# Editing a nanobody against a Nitratireductor DUF3168 protein

The starting design was a nanobody modelled against a helix and the adjoining loop of its target, a DUF3168 domain-containing protein from Nitratireductor.

Target sequence: MLDAAFELQKAVFGALAADVALTGALGGAKLYDLAPARTAYPYVMFGPASAHDWSTDTEEGSEHFFTVNVWSNGKGRREALQLMDRIDTVLKGSSLPVAGHQLVNLRREGSEIRFDEDLIAYHGLMRFRAVIEPV

Starting nanobody: QVQLQESGGGLVQAGGSLRLSCAASGSTSNIFLMGWYRQAPGKEREQVAGIVDGGITGYADSVKGRFTISRDNDTVYLQMNSLKPEDTAVYYCAAIELFLRTSDSPVDYWGQGTQVTVSS

Predicted starting complex, target first:
Amino acid sequence: MLDAAFELQKAVFGALAADVALTGALGGAKLYDLAPARTAYPYVMFGPASAHDWSTDTEEGSEHFFTVNVWSNGKGRREALQLMDRIDTVLKGSSLPVAGHQLVNLRREGSEIRFDEDLIAYHGLMRFRAVIEPV
Amino acid sequence: QVQLQESGGGLVQAGGSLRLSCAASGSTSNIFLMGWYRQAPGKEREQVAGIVDGGITGYADSVKGRFTISRDNDTVYLQMNSLKPEDTAVYYCAAIELFLRTSDSPVDYWGQGTQVTVSS
Repeated sequence: MLDAAFELQKAVFGALAADVALTGALGGAKLYDLAPARTAYPYVMFGPASAHDWSTDTEEGSEHFFTVNVWSNGKGRREALQLMDRIDTVLKGSSLPVAGHQLVNLRREGSEIRFDEDLIAYHGLMRFRAVIEPV
Repeated sequence: QVQLQESGGGLVQAGGSLRLSCAASGSTSNIFLMGWYRQAPGKEREQVAGIVDGGITGYADSVKGRFTISRDNDTVYLQMNSLKPEDTAVYYCAAIELFLRTSDSPVDYWGQGTQVTVSS
């Protein structure tokens, strides 16, 4: 279960980092587990994750929740929304190679965008759910 | 440490083809993504193509259908077909180690670059 969570994170980061439209809009592969202090906007950060047993009587599996976070200091929310839309597009029908496992399902469960008055930046939060089985 | 060595650049007429190669050496087991960037005179460096461990590829819109990236172990290739004068640039190999990224740099390793010149 923890092994699947790690491989899932690698697959997600890899798919996003390989997408030229996304990395072009970010100004590089600005995708982080924990963004360095004073990282220039925009950037993307992997957020909190959890994993749960999702076995059936006949199939072993696990259910994974994670977040993808967009930070943008553009004029208005357009940049953040465009980045979020691209992330959704990349992850939506992709057959992500989760090493040693089968990704059964990956979908976006929700999203929101807020202006952070302390950081003077937009924060786009995307929540994802994945179901993973051993191979 | 990882070292990247490009080869395969040169002069070619419009409509022609070139194949770039990039060999990675050193501590390569943690390389997760390899790819190609290019920089034309007076312009900023831009990503052209990328390939991740596991085979997912991505391309800039300006090269889709004409360029193909592939990987064989620690060597990545860029097959460039139907070349146009606007493809003239220095092409750089790039690599990213995603597991322990603590840097705000766009990539973790750069090659030295190889010149591609497409004449009309």

All structures and binding effects here were computed, not measured, and may be mistaken. Numbering runs sequentially along each chain, without an antibody scheme.

The binder's CDR1 lay along the helix, with F32 against target K10, F13 and G14, and L33 against target A17 and A18. In CDR2, V52 covered target G14 and I56 reached target A15 and P97. Framework Q47 rested on target V20 and hydrogen-bonded to target T23. From CDR3, L98 met target F13 and F99 met target F6 and K10, while I96 leaned on target A29, whose backbone hydrogen-bonded to binder R101 and P106.

## Mutant 1: G58R

G58R put a long, charged side chain on a CDR2 glycine that grazed target A18 and V20. The mutant scored below the starting design and could not be placed reliably. Arginine may have been too bulky for this nonpolar spot.

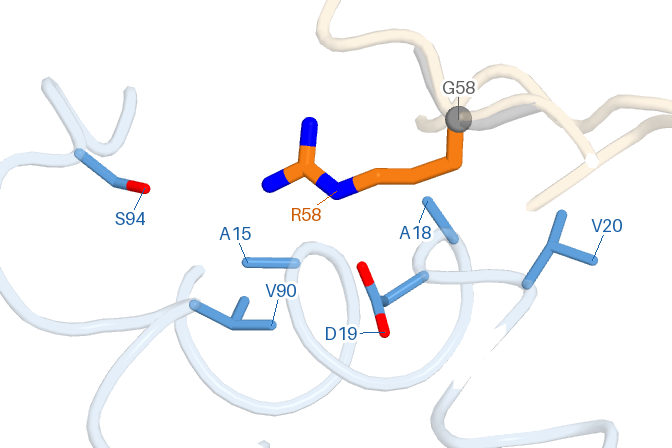
G58R overlaid on the earlier pose near target A18, D19 and V20, with the old residue gray, the new one orange and the target blue. These views use one predicted model apiece and draw its polar contacts as dashes; the description keeps to bonds found in a majority of the models.

## Mutant 2: Y59H

Y59H gave CDR2 a smaller, more polar ring where tyrosine had brushed target V20. It was predicted to be harmless but no help, so the starting design remained the current lead. Histidine kept the same marginal contact, suggesting that little depended on this ring.

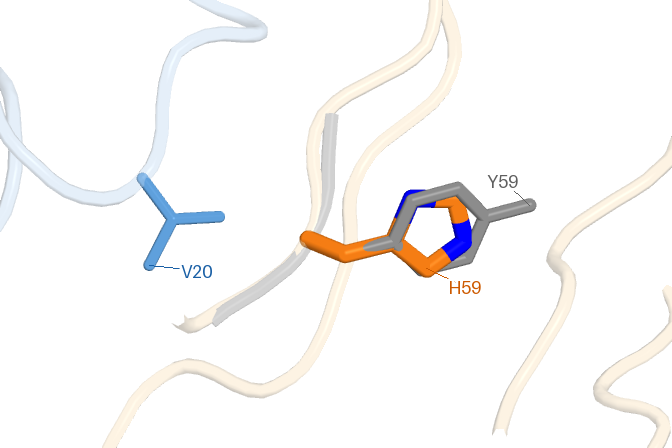
Y59H beside target V20.

## Mutant 3: D104Y

D104Y made an aromatic of a CDR3 aspartate that lightly touched target Y32, P36 and T39. The mutant was predicted to bind worse. No dependable pose emerged, leaving crowding by the ring as only a guess.

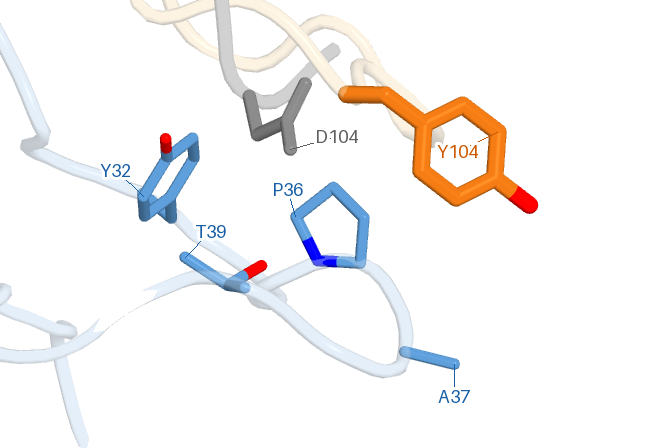
D104Y with target Y32, P36, A37 and T39.

## Mutant 4: I96V and S103W

In CDR3, I96V shortened the side chain resting on target A29, and S103W enlarged one that skimmed target Y32 and P36. The pair was expected to hurt. The binder's placement became uncertain, and either lost packing or added bulk could have been responsible.

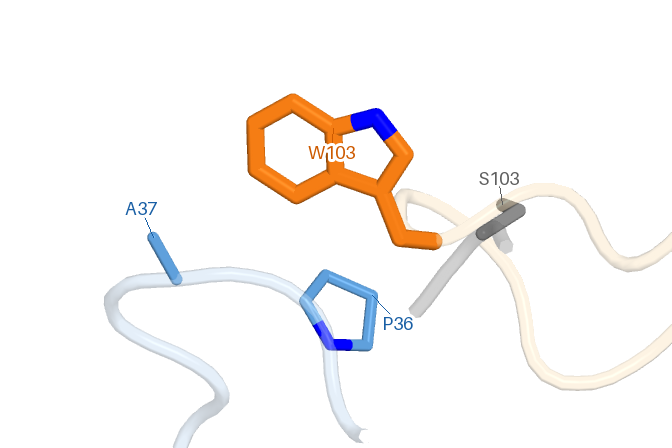
S103W overlaid on the earlier pose, beside target P36 and A37.

## Mutant 5: G54L, T102S and D104A

G54L added a hydrophobic side chain in CDR2, where glycine had grazed target P97. In CDR3, T102S trimmed a residue just touching target P36, and D104A removed a charge at the fringe of target Y32, P36 and T39. This mutant scored above the starting design and became the current lead.

Binder L54 now sat against target A11, S102 made a backbone hydrogen bond with target Y32, and A104 had no steady partner. Binder I96 gained target F13 and L98 gained target F6, while F99 lost target K10. Extra nonpolar packing and the hydrogen bond plausibly helped, though no edit was isolated.

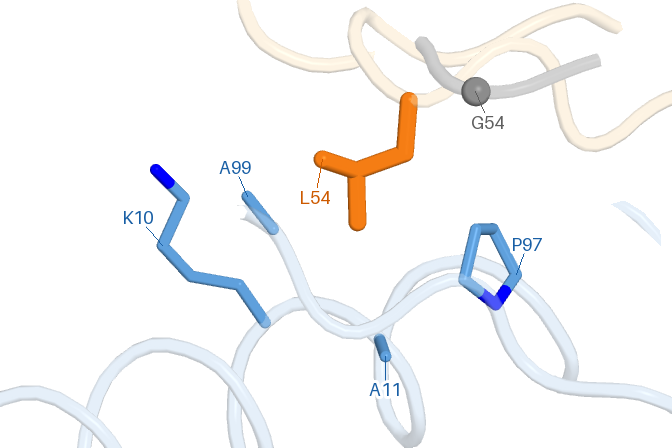
G54L among target K10, A11, P97 and A99.

## Mutant 6: L54I, L100Y and R101A

L54I moved the branch point of the side chain on target A11. In CDR3, L100Y enlarged a leucine lying against target A29, K30 and Y32, and R101A truncated an arginine that by then only brushed target P36. The combination was predicted to be very harmful. With no trustworthy pose, the cost could not be traced to any one edit.

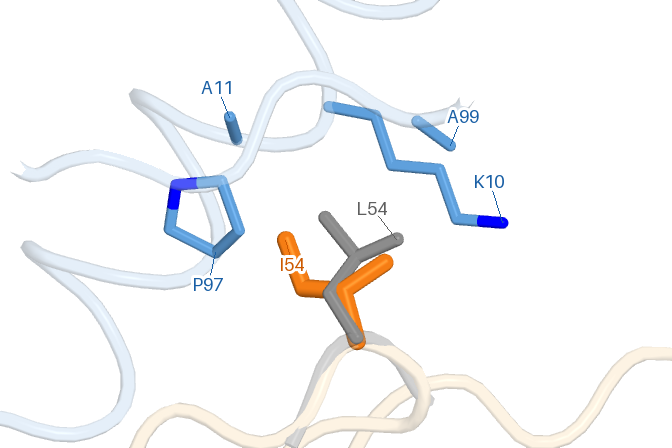
L54I near target K10, A11 and P97.

## Mutant 7: Y59V and L98S

Y59V removed the ring grazing target V20, and L98S put a small polar residue where leucine had pressed on target F6, K10 and F13. Predicted to bind better, this mutant took over as the current lead.

Binder V59 stayed marginal and S98 made no lasting contact. However, binder D53 gained a salt bridge to target K10, F99 regained that lysine, and I56 reached target A18. Binder I96 lost target F13, and F99 lost target D33. Removing the leucine may have let its neighbours settle around the lysine, although Y59V could also have contributed.

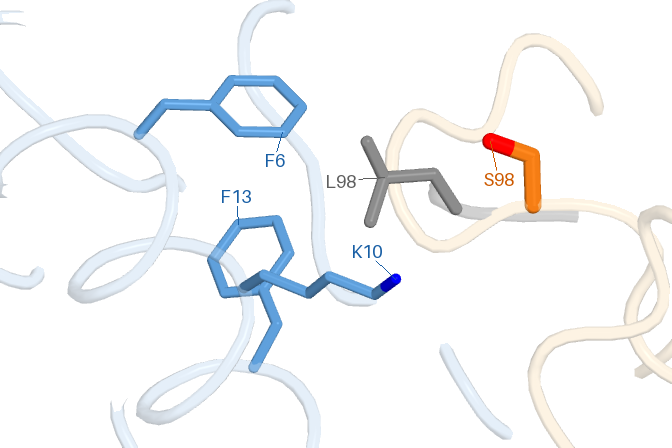
L98S facing target F6, K10 and F13.

## Mutant 8: V52T and F99M

V52T introduced a hydroxyl over target G14, and F99M replaced the ring spanning target F6, Q9, K10 and F13 with a flexible chain. The mutant scored far below the current lead. Both new residues kept their predecessors' partners, while binder I56 gained target G14 and A104 lost a contact it had acquired with target T39. These shifts did not explain so large a drop.

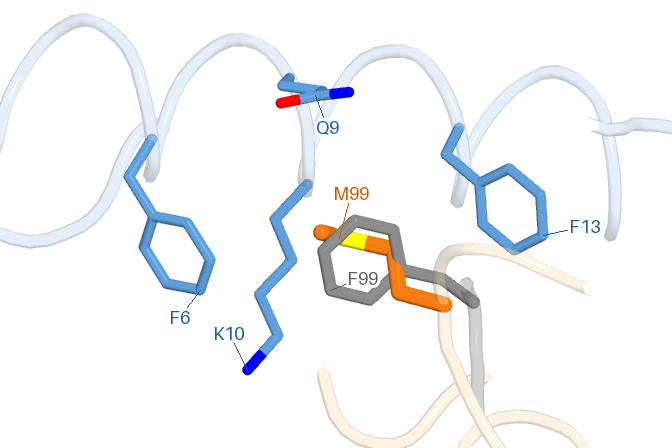
F99M with target F6, Q9, K10 and F13.

## Mutant 9: G58A, F99Y and S105E

G58A added a methyl near target A18 and V20, and F99Y added a hydroxyl to the ring on target F6, Q9, K10 and F13. S105E put a charge on a CDR3 position skimming target Y32. Together they were expected to hurt badly.

Local contacts changed little, with binder A58 also brushing target D19, but the salt bridge from binder D53 to target K10 disappeared. Tyrosine might have disturbed that lysine, though the other edits could not be excluded.

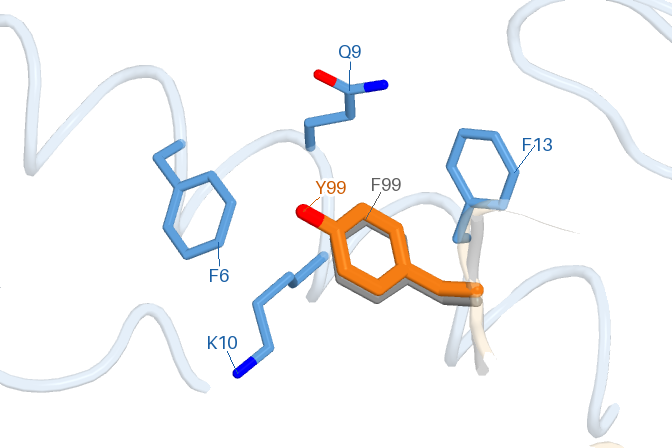
F99Y with target F6, Q9, K10 and F13.

## Mutant 10: F32L

F32L exchanged the CDR1 ring lying on target K10, F13 and G14 for a smaller aliphatic group. It was predicted to bind far worse. Leucine no longer reached target G14. Although binder L33 gained target A18, D53 lost its salt bridge and L54 lost target K10 and A11. The flat ring probably both covered the helix and supported the neighbouring CDR2 contacts.

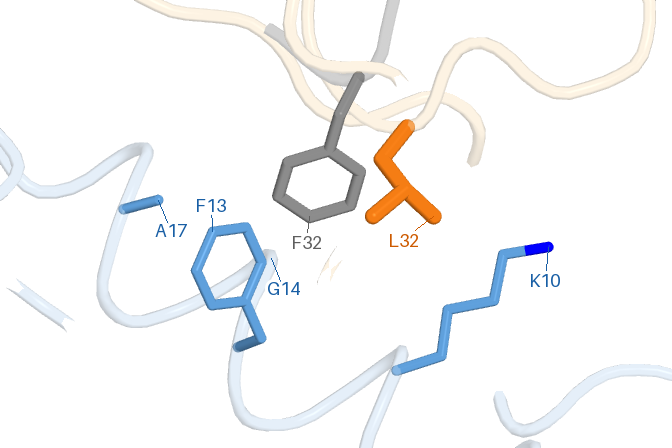
F32L beside target K10, F13, G14 and A17.

## Mutant 11: D53S and S105P

D53S removed the CDR2 carboxylate paired with target K10, and S105P put proline at the edge of target Y32. The pair was predicted to be severely harmful, and no convincing pose remained. Losing the charge pair was a likely cause, but proline could also have distorted CDR3.

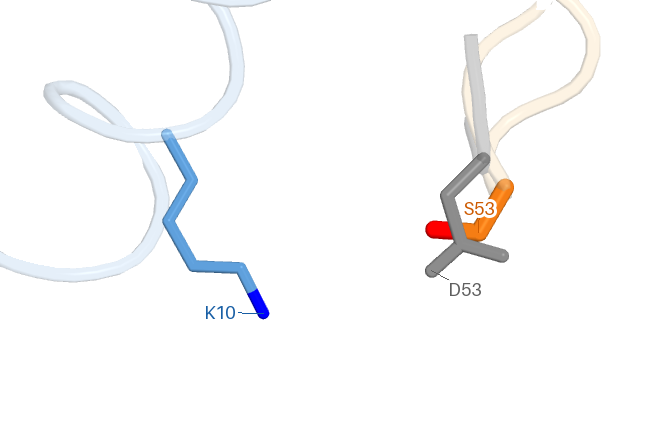
D53S next to target K10.

## Mutant 12: V52T

V52T, now alone, replaced the valine over target G14 with a polar residue of similar shape. It was predicted to be helpful and was carried forward.

Threonine kept that contact. Binder L33 gained target A18, I56 shifted from target A18 to G14, and L54 lost target K10. The hydroxyl may have suited the exposed backbone at the glycine, though no hydrogen bond appeared. This also implicated F99M, alone or in combination, in mutant 8's drop.

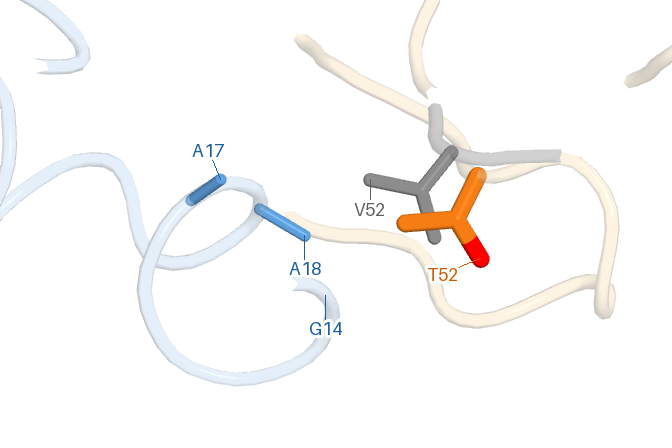
V52T with target G14, A17 and A18.

## Mutant 13: I56V and T57S

I56V trimmed the CDR2 residue contacting target G14, A15 and P97, and T57S trimmed its neighbour, which grazed target A18. The mutant scored above the current lead and replaced it. Binder V56 retained only target P97 and S57 remained peripheral, so the contacts offered no explanation for the gain.

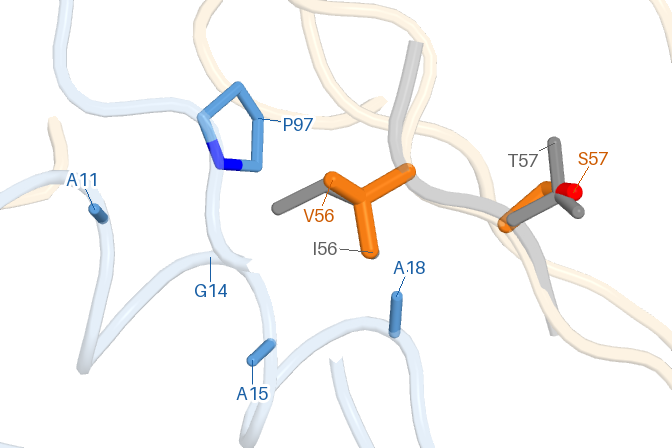
I56V and T57S near target G14, A15, A18 and P97.

## Mutant 14: S57D and F99R

S57D placed an acid at the margin of target A18, and F99R substituted a base for the ring on target F6, Q9, K10 and F13. This mutant was predicted to bind much worse and had no reliable pose. Arginine probably fitted poorly beside a lysine and two phenylalanines, although the aspartate may have shared the blame.

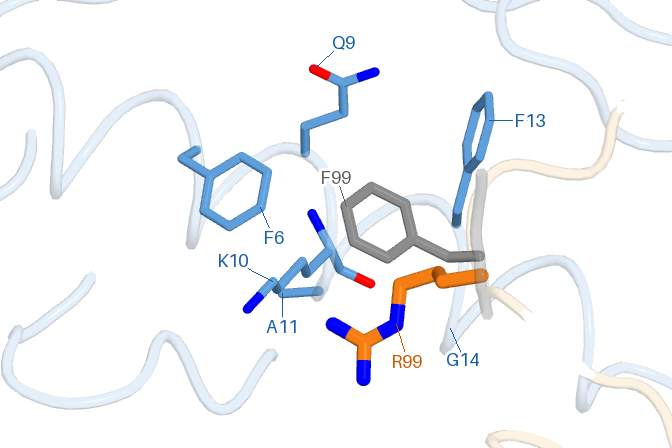
F99R among target F6, Q9, K10 and F13.

## Mutant 15: F32N and V56W

F32N swapped the ring on target K10, F13 and G14 for a small amide, and V56W greatly enlarged the residue on target P97. The result scored far below the current lead, with its placement unresolved. Losing the ring was probably costly, as with F32L, and tryptophan may have added crowding.

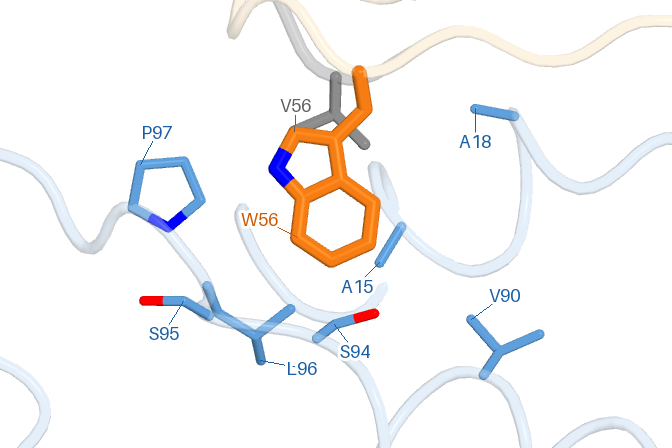
V56W near target A15, A18 and P97.

## What the predictions favored

The best design was mutant 13, which was predicted to bind far better than the start. It carried V52T, G54L, I56V, T57S, Y59V, L98S, T102S and D104A.

Final nanobody: QVQLQESGGGLVQAGGSLRLSCAASGSTSNIFLMGWYRQAPGKEREQVAGITDLGVSGVADSVKGRFTISRDNDTVYLQMNSLKPEDTAVYYCAAIESFLRSSASPVDYWGQGTQVTVSS

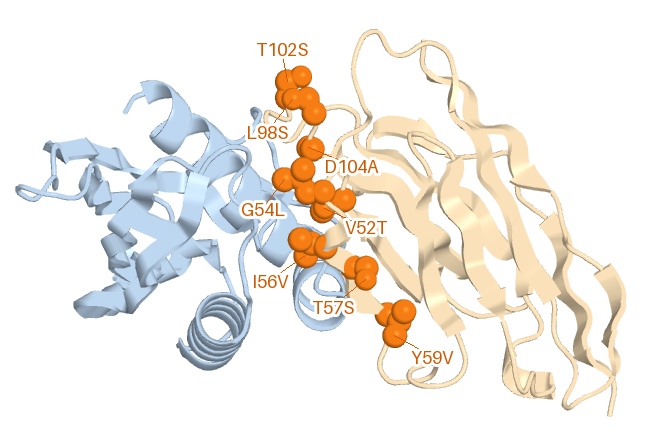
The final complex, with the target pale blue, the binder pale orange and side chains that differ from the start as orange spheres.

The predictions favored phenylalanines at binder positions 32 and 99, together covering target F6, Q9, K10, F13 and G14, with an aspartate at binder 53 pairing with the lysine. In CDR2 they preferred threonine at 52 over target G14, and accommodated aliphatic L54 and V56 against target P97.

Around this core, binder L33 held target A17, Q47 held target V20 and T23, and I96, R101 and P106 secured target A29 through packing and hydrogen bonds to its backbone. Binder R101 and S103 also engaged target Y32, and A104 met target T39.

The predictions argued against replacing either binder phenylalanine, even conservatively, disrupting the salt bridge, or adding large side chains at binder 56, 58, 103 or 104. Of these warnings, only those at 32, 58 and 104 rested on single edits. Overall, the favored binder kept two aromatic rings and an acid around target K10, with mostly compact side chains at the rim.